Designing a minibinder against a Terrabacteria cyclase

The site on this cyclase from the Terrabacteria group posed a mixed chemical problem. Its strands presented leucine, isoleucine and tryptophan side chains alongside a charged arginine and open backbone groups, so a binder had to cover greasy surface without leaving polar atoms stranded beneath it.

The target sequence, possibly one domain of the protein, was: MPVHPGDPRVAFTRVRTHERDGYEVAQLCLGTHSGTHVDAPRHFFPEGATLDLYPLDRLAGPAVVIDCRPAPGAAPIVEAAFLRERLYTYPVAAGGIVLLWTEGATLTAEAAQLLVESGVGLVGTDAPGVDVEPYPAHRLLLGHGILLAENLCGLDRLGPGPVNCALLPLAAVGTDGAPLRAIAWR

The starting minibinder, 67 residues long, was: SDIVLLSESISDDPEAARASDERFLEIVREVRRRRGEDRELLRQAIFESGAVLRDEAEFEAIARAFQ

This is the structural model for those sequences.
């Protein structure tokens, strides 16, 4: 399960056992950004909304998978011009969901700004994050109230184009994000 | 087409995780085949996902995704 360096590791600790106690209890430890997860604005902004303030219908419904994989030998970044061309082919509805099939590529600030201008409500990626330190894409998207889903898998099996999806977060109140159970189909 | 899982299960047992994923996907496939109209089956799928819905509006949002 992917975990950003410095974040809590996922752990199961047996604190009651059948041998000692006659039943089993485990302590599960995980971070709000462990594995496949969703980010809320609080992740980057102290006064940002927490995940529980977003209704689930921001995370379920029609979506578009965009093939953002770099050409062989190219830098692993998603440029605005490239993304604009793809969004022209597969337009996303206002407030809708965009799933970026990147195989690890990150967004430039300009590509993130393009997504802001497109009016999307959620951006998903199969990468560990939409970008890396100093996180201009994270800040642009989350700063405009756009949710981020990260460490998605299976986008290669969907392929590009319109899909339906449901991104179902663990119900944690007052958090900066949560682990997801997520599905998609055509 | 088929239902695609976009997330990893939380588990310290990879084989159990794979079995759980397949059971979950079978329920979701049937929900989709019935176009989200079998409300009891849809509630089962949501329960199996680990999500907890806050109200009926959230349930209806998921149901609409299957229609």
């Amino acid at each position: 399960m992917p975990v950003h360096p410095g974040d809590p590791r996922v752990a199961f600790t047996r604190v009651r056992t059948h041998e000692r106690d006659g039943y089993e209890v485990a302590q599960l430890c995980l971070g709000t950004h462990s594995g496949t997860h969703v980010d809320a604005p609080r992740h980057f902004f102290p006064e940002g909304a927490t995940l529980d303030l977003y209704p689930l219908d921001r995370l379920a419904g029609p979506a578009v998978v965009i093939d953002c994989r770099p050409a062989p030998g190219a830098a692993p970044i998603v440029e605005a011009a490239f993304l604009r061309e793809r969004l022209y082919t597969y337009p996303v509805a206002a407030g809708g969901i965009v799933l970026l099939w990147t195989e690890g590529a990150t967004l430039t600030a300009e590509a993130a700004q393009l997504l802001v201008e497109s009016g999307v409500g959620l951006v998903g990626t199969d990468a560990p994050g939409v970008d890396v330190e100093p996180y201009p894409a994270h800040r642009l998207l989350l700063g405009h109230g756009i949710l981020l889903a990260e460490n998605l898998c299976g986008l290669d099996r969907l392929g590009p184009g319109p899909v339906n999806c449901a991104l179902l977060p663990l119900a944690a109140v007052g958090t900066d994000g949560a682990p997801l159970r997520a599905i998609a189909w055509r | 087409s088929d239902i695609v899982l976009l997330s990893e299960s939380i588990s310290d047992d990879p084989e159990a995780a794979r079995a759980s994923d397949e059971r979950f996907l079978e329920i979701v496939r049937e929900v989709r085949r019935r176009r989200g109209e079998d409300r009891e089956l849809l509630r089962q799928a949501i329960f199996e996902s680990g999500a907890v819905l806050r109200d009926e509006a959230e349930f209806e949002a998921i149901a609409r995704a299957f229609q």

All structures and binding effects described here were computed, and none was measured. A script chose the mutations, all in the binder, and each mutant was compared with the working design, the best one so far.

1. Leucine 5 to alanine underperformed in silico. Both side chains only grazed the target, yet the binder's Leu6 lost contact with target Gly154, its Glu8 lost a backbone hydrogen bond to target Thr36, and its Asp12 lost a salt bridge to target Arg14. The leucine may have helped hold this loop in shape.

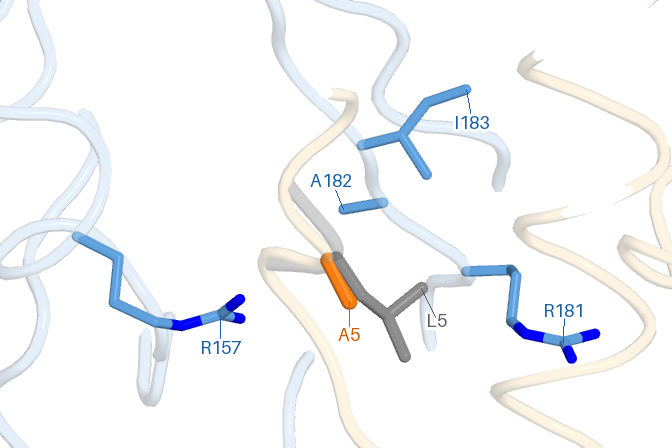
Leucine 5 to alanine, with the old side chain gray, the new one orange, and target Arg157, Arg181, Ala182 and Ile183 blue. These views use one predicted model apiece and draw its polar contacts as dashes; the text follows the consensus of the predictions, so the two can differ.

2. Serine 1 to aspartate, leucine 6 to phenylalanine, serine 7 to asparagine and glutamate 58 to tyrosine together gave a large predicted loss. The mutant could not be placed reliably on the target. Binder Leu6 had lain against target Leu155, Ile183 and Ala184 while pairing its backbone with Cys153 and Ala182. A rigid ring may have disturbed that fit, although any of the mutations could have contributed.

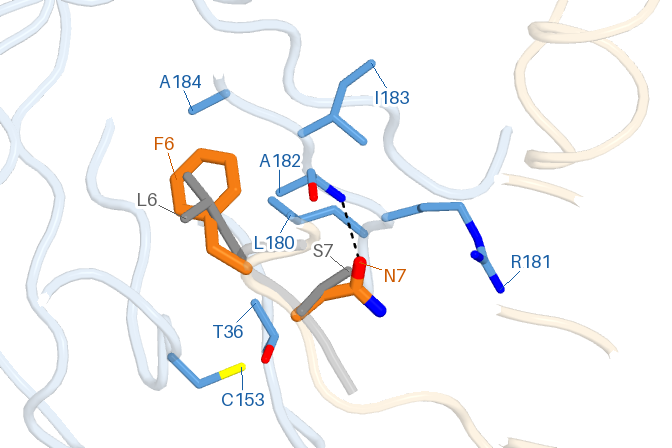
Leucine 6 to phenylalanine and serine 7 to asparagine, near target Thr36, Cys153 and Ala182.

3. Serine 20 to proline, arginine 54 to leucine, arginine 64 to serine and alanine 65 to isoleucine were predicted to be severely damaging. No trustworthy complex emerged. Proline may have disrupted the binder's first helix, and leucine could not reproduce the hydrogen bonds from binder Arg54 to the backbone of target Asp52 and Tyr54.

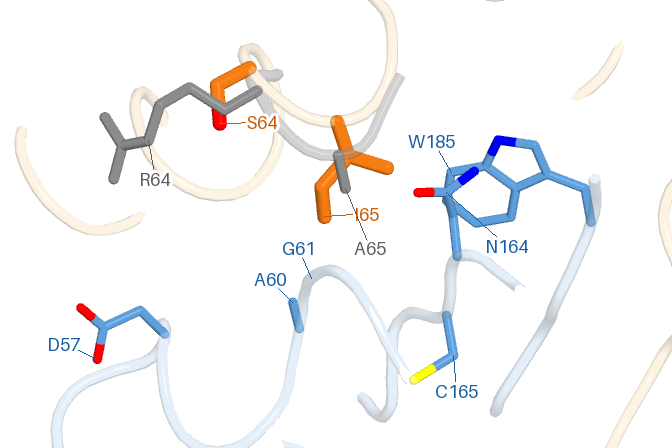
Alanine 65 to isoleucine and arginine 64 to serine, near target Asp57, Ala60 and Trp185.

4. Serine 49 to alanine was predicted to be tolerated, with no real change, and was not kept. Either residue on the second helix rested against target Leu168 and Arg181, suggesting that the hydroxyl added little.

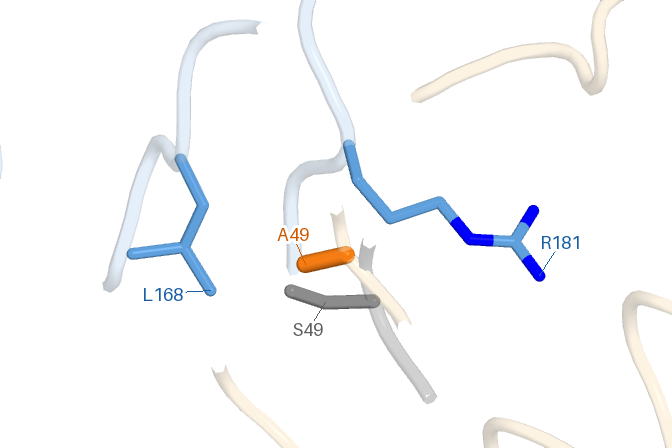
Serine 49 to alanine, beside target Leu168 and Arg181.

5. The mutant with aspartate 12 to phenylalanine, phenylalanine 24 to tryptophan, glutamate 56 to aspartate and phenylalanine 66 to isoleucine underperformed badly in silico. Its placement was uncertain. It gave up the charge that had paired with target Arg14 and altered the side chains lying on target Ile183 and Trp185, so no single cause could be identified.

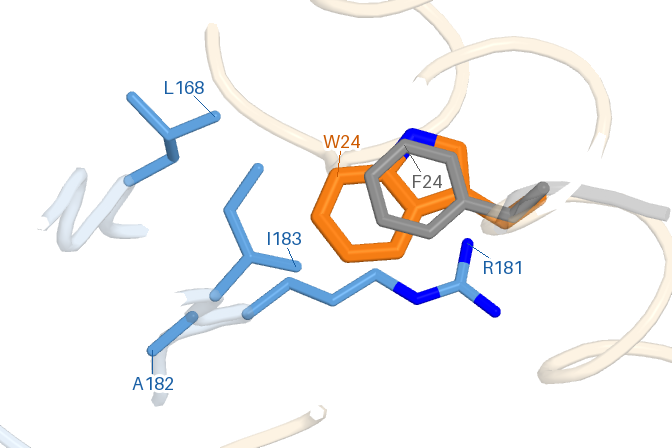
Phenylalanine 24 to tryptophan, near target Leu168, Arg181 and Ile183.

6. Valine 28 to phenylalanine produced a predicted gain and entered the working design. From the first helix, valine had reached only target Ile183, whereas the ring also reached Leu168, probably burying more nonpolar surface. New hydrogen bonds joined binder Ser20 to target Arg181 and the backbone of binder Gly50 to that of target Ala171, although the salt bridge to target Arg14 disappeared.

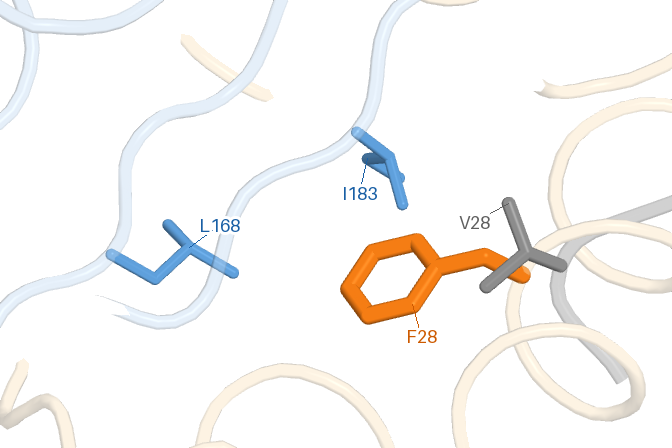
Valine 28 to phenylalanine, beside target Leu168 and Ile183.

7. Leucine 6 to tryptophan with isoleucine 10 to methionine produced a predicted loss. Tryptophan kept the backbone pairing and extended to target Val65, Leu99 and Cys165, while methionine lost isoleucine's contacts with target Phe12 and Leu30. Either the indole was too bulky or the loss at position 10 outweighed its extra reach; the mutant could not distinguish these possibilities.

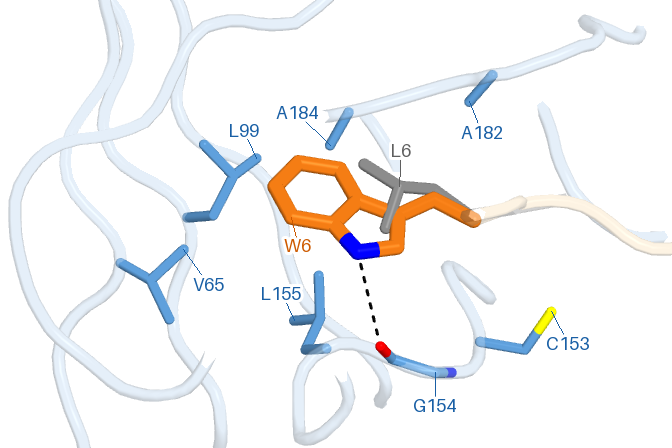
Leucine 6 to tryptophan, among target Val65, Leu99, Leu155 and Ala184.

8. Leucine 6 to lysine with glutamate 48 to arginine was predicted to be highly damaging. No dependable bound arrangement was found. Lysine would have brought a charge into the nonpolar surroundings of target Ala182, Ile183 and Ala184, and the new arginine may have repelled target Arg181.

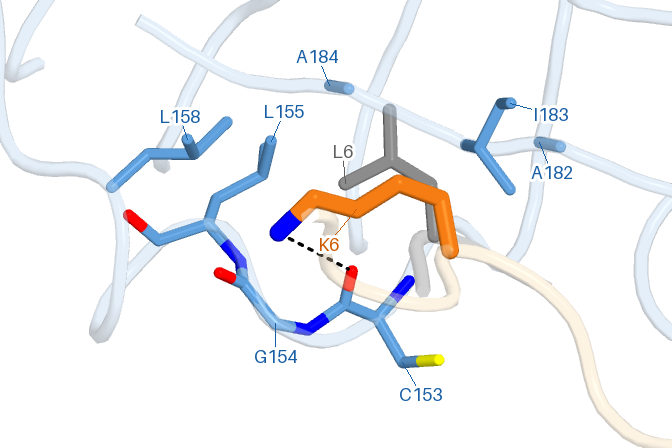
Leucine 6 to lysine, among target Leu155, Leu158, Ile183 and Ala184.

9. Serine 9 to threonine with alanine 65 to leucine outperformed the working design in silico, and both were kept. Threonine preserved the hydrogen bond to target Arg181. On the third helix, leucine retained alanine's contact with target Trp185 and added Ala60 and Gly61. That wider coverage was a plausible explanation, though neither mutation was tested alone.

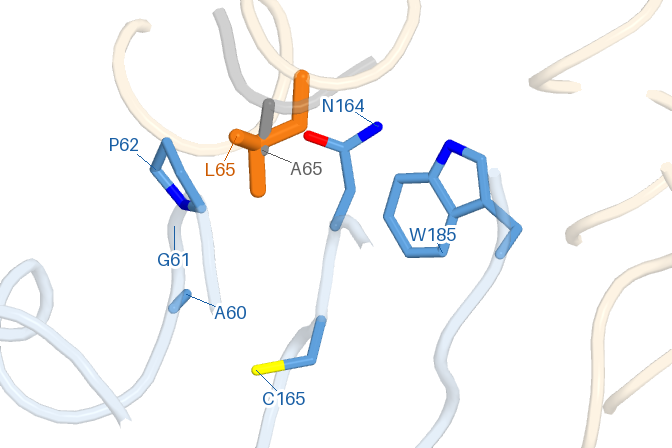
Alanine 65 to leucine, near target Ala60, Gly61 and Trp185.

10. Serine 49 to alanine, tried in this newer background, was neutral in silico and was set aside. Contact with target Leu168 persisted, while binder Arg54 lost its hydrogen bond to the backbone of target Tyr54 at no evident cost.

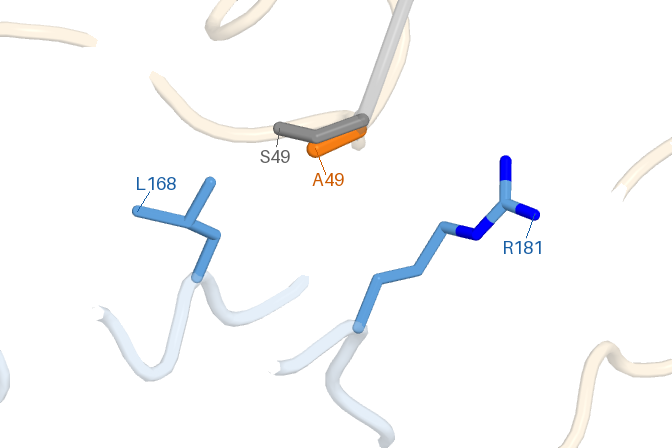
Serine 49 to alanine, with target Leu168 and Arg181.

11. Serine 7 to aspartate with arginine 32 to lysine brought neither a predicted gain nor a loss, and neither was retained. Aspartate formed a salt bridge with target Arg181, but binder Ser20 lost its hydrogen bond to that residue. Lysine stayed on target Trp185 without arginine's bond to the backbone of target Arg186. These changes may have cancelled out.

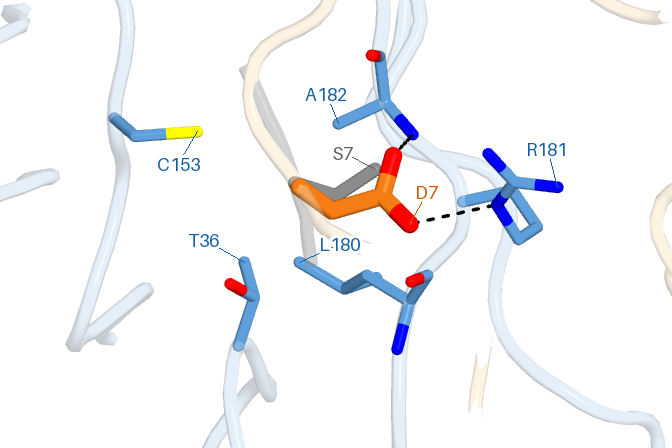
Serine 7 to aspartate, near target Thr36, Arg181 and Ala182.

12. Serine 7 to glutamine, phenylalanine 24 to glutamate, serine 49 to tyrosine and glycine 50 to leucine led to a large predicted loss. Binder Glu24 made a salt bridge with target Arg181 but no longer covered Ile183. Position 50 lost its backbone bond to target Ala171, and binder Thr9 its bond to target Arg181. The new charge pair apparently could not compensate.

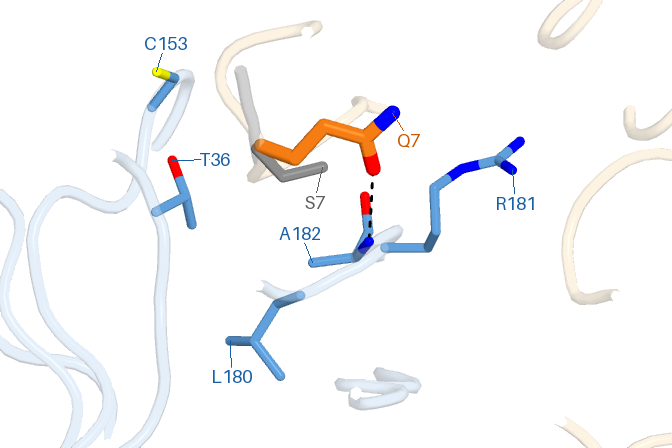
Serine 7 to glutamine, near target Thr36, Leu180 and Arg181.

13. Glutamate 58 to glutamine with isoleucine 62 to asparagine greatly underperformed in silico. The mutant's position on the target was unresolved. Both original residues had leaned on target Leu56, and the glutamate had also bonded to its backbone. A polar asparagine was probably a poor partner for that leucine, although the lost charge may also have mattered.

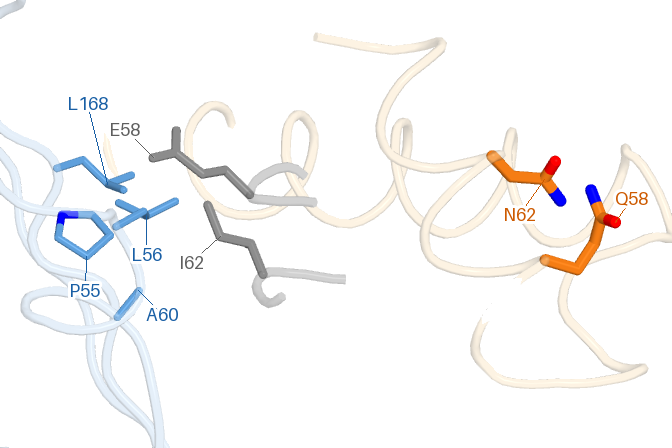
Isoleucine 62 to asparagine and glutamate 58 to glutamine, laid onto the earlier design's pose near target Pro55, Leu56 and Ala60.

14. Glutamate 8 to arginine with aspartate 12 to proline was predicted to be advantageous, and both were carried forward. Arginine kept the backbone hydrogen bond to target Thr36 and added contact with Cys153. Proline met target Val10 and Ala11 instead of Phe12. Better packing, a stiffer binder loop or both could have been responsible.

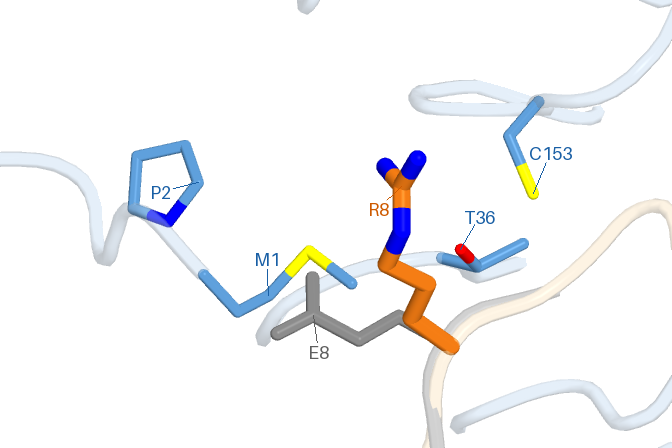
Glutamate 8 to arginine, near target Pro2, Thr36 and Cys153.

15. Serine 11 to alanine, phenylalanine 24 to leucine, serine 49 to alanine and alanine 51 to serine yielded a predicted gain, and all joined the working design. Binder Ser51 stayed against target Leu168 and added a hydrogen bond to the backbone of Pro169. Binder Leu24 kept contact with target Arg181 but withdrew from Leu168 and Ile183, while binder Ala11 only brushed the target. The new hydrogen bond may have helped, but it was not isolated; alanine at position 49 had been neutral on its own.

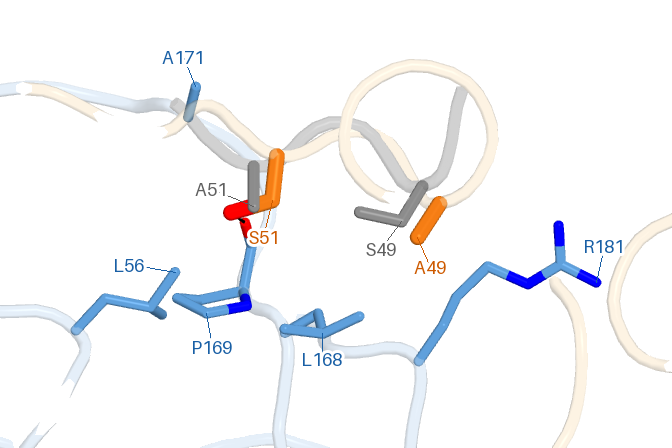
Alanine 51 to serine and serine 49 to alanine, near target Leu168, Pro169 and Ala171.

16. Arginine 8 to proline, threonine 9 to serine, proline 12 to leucine and alanine 49 to serine underperformed in silico. Position 8 lost its hydrogen bonds to target Thr36 and Asn151 and its close fit against Pro2 and Cys153, and position 9 let go of target Arg181. Positions 12 and 49 kept their contacts. Since binder Ser9 had bonded to that arginine in earlier designs, the proline at position 8, which lacks a backbone NH, may have displaced the loop.

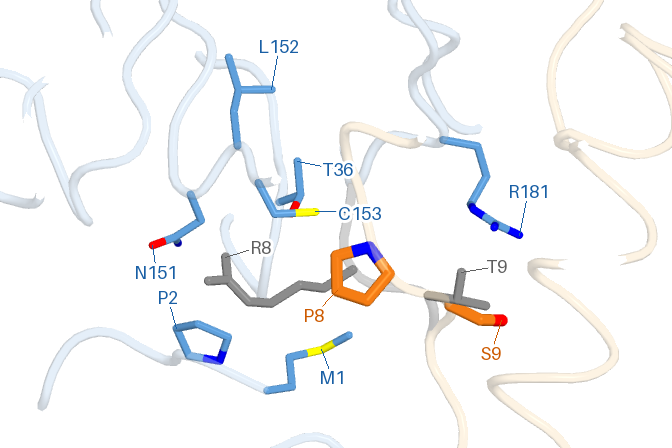
Arginine 8 to proline and threonine 9 to serine, near target Thr36, Asn151, Cys153 and Arg181.

17. Valine 52 to glutamate was predicted to be tolerated but offered no advantage, so valine stayed. Both touched target Ala171, suggesting a position exposed enough to accommodate a charge.

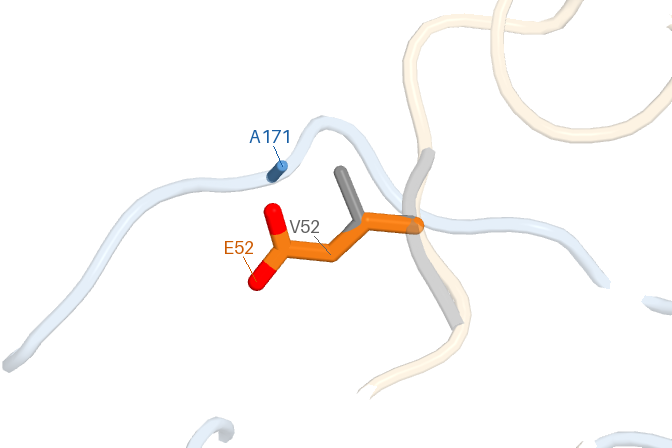
Valine 52 to glutamate, beside target Ala171.

The best design was mutant 15, which also carried the mutations of mutants 6, 9 and 14. It far outperformed the starting design in silico, and its interface was modelled with confidence.

Its sequence was: SDIVLLSRTIAPDPEAARASDERLLEIFREVRRRRGEDRELLRQAIFEAGSVLRDEAEFEAIARLFQ

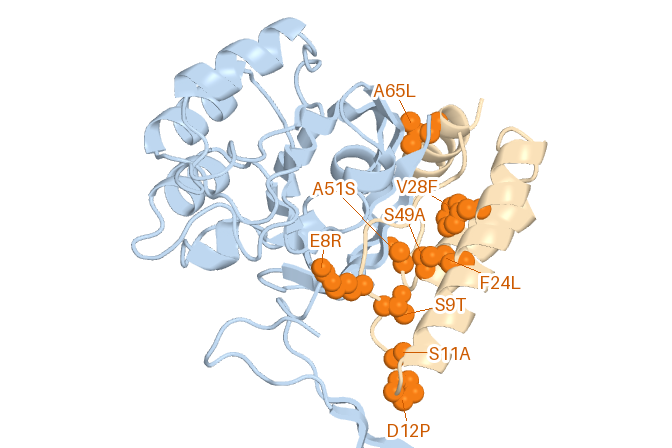
The whole final complex, with the target pale blue, the binder pale orange and the side chains that differ from the start as orange spheres.

The predictions favored a binder whose Val4 and Leu6 paired their backbones with target Ala184, Cys153 and Ala182. Leucine was preferred to alanine at binder position 5, and every mutant with an aromatic or charged residue at position 6 fared worse, though always alongside other mutations. Arginine at 8 and proline at 12 were favored as a pair. Target Arg181 was held by the binder's polar Thr9, Ser20 and Asp21, and mutants that added another salt bridge to it showed no predicted gain.

On the binder's helices, the predictions favored nonpolar coverage: Phe28 over target Leu168 and Ile183, the only gain traced to a single mutation, along with Ile62 on target Leu56, and Leu65 and Phe66 on target Trp185. Binder position 24 accepted phenylalanine or leucine, and small residues at 49 to 51 allowed hydrogen bonds to the backbone of target Pro169 and Ala171. On the less certain evidence of combined mutations, the predictions favored avoiding polar replacements at binder positions 24 and 62, bulk at 49 and 50, and proline at 8 or within the first helix.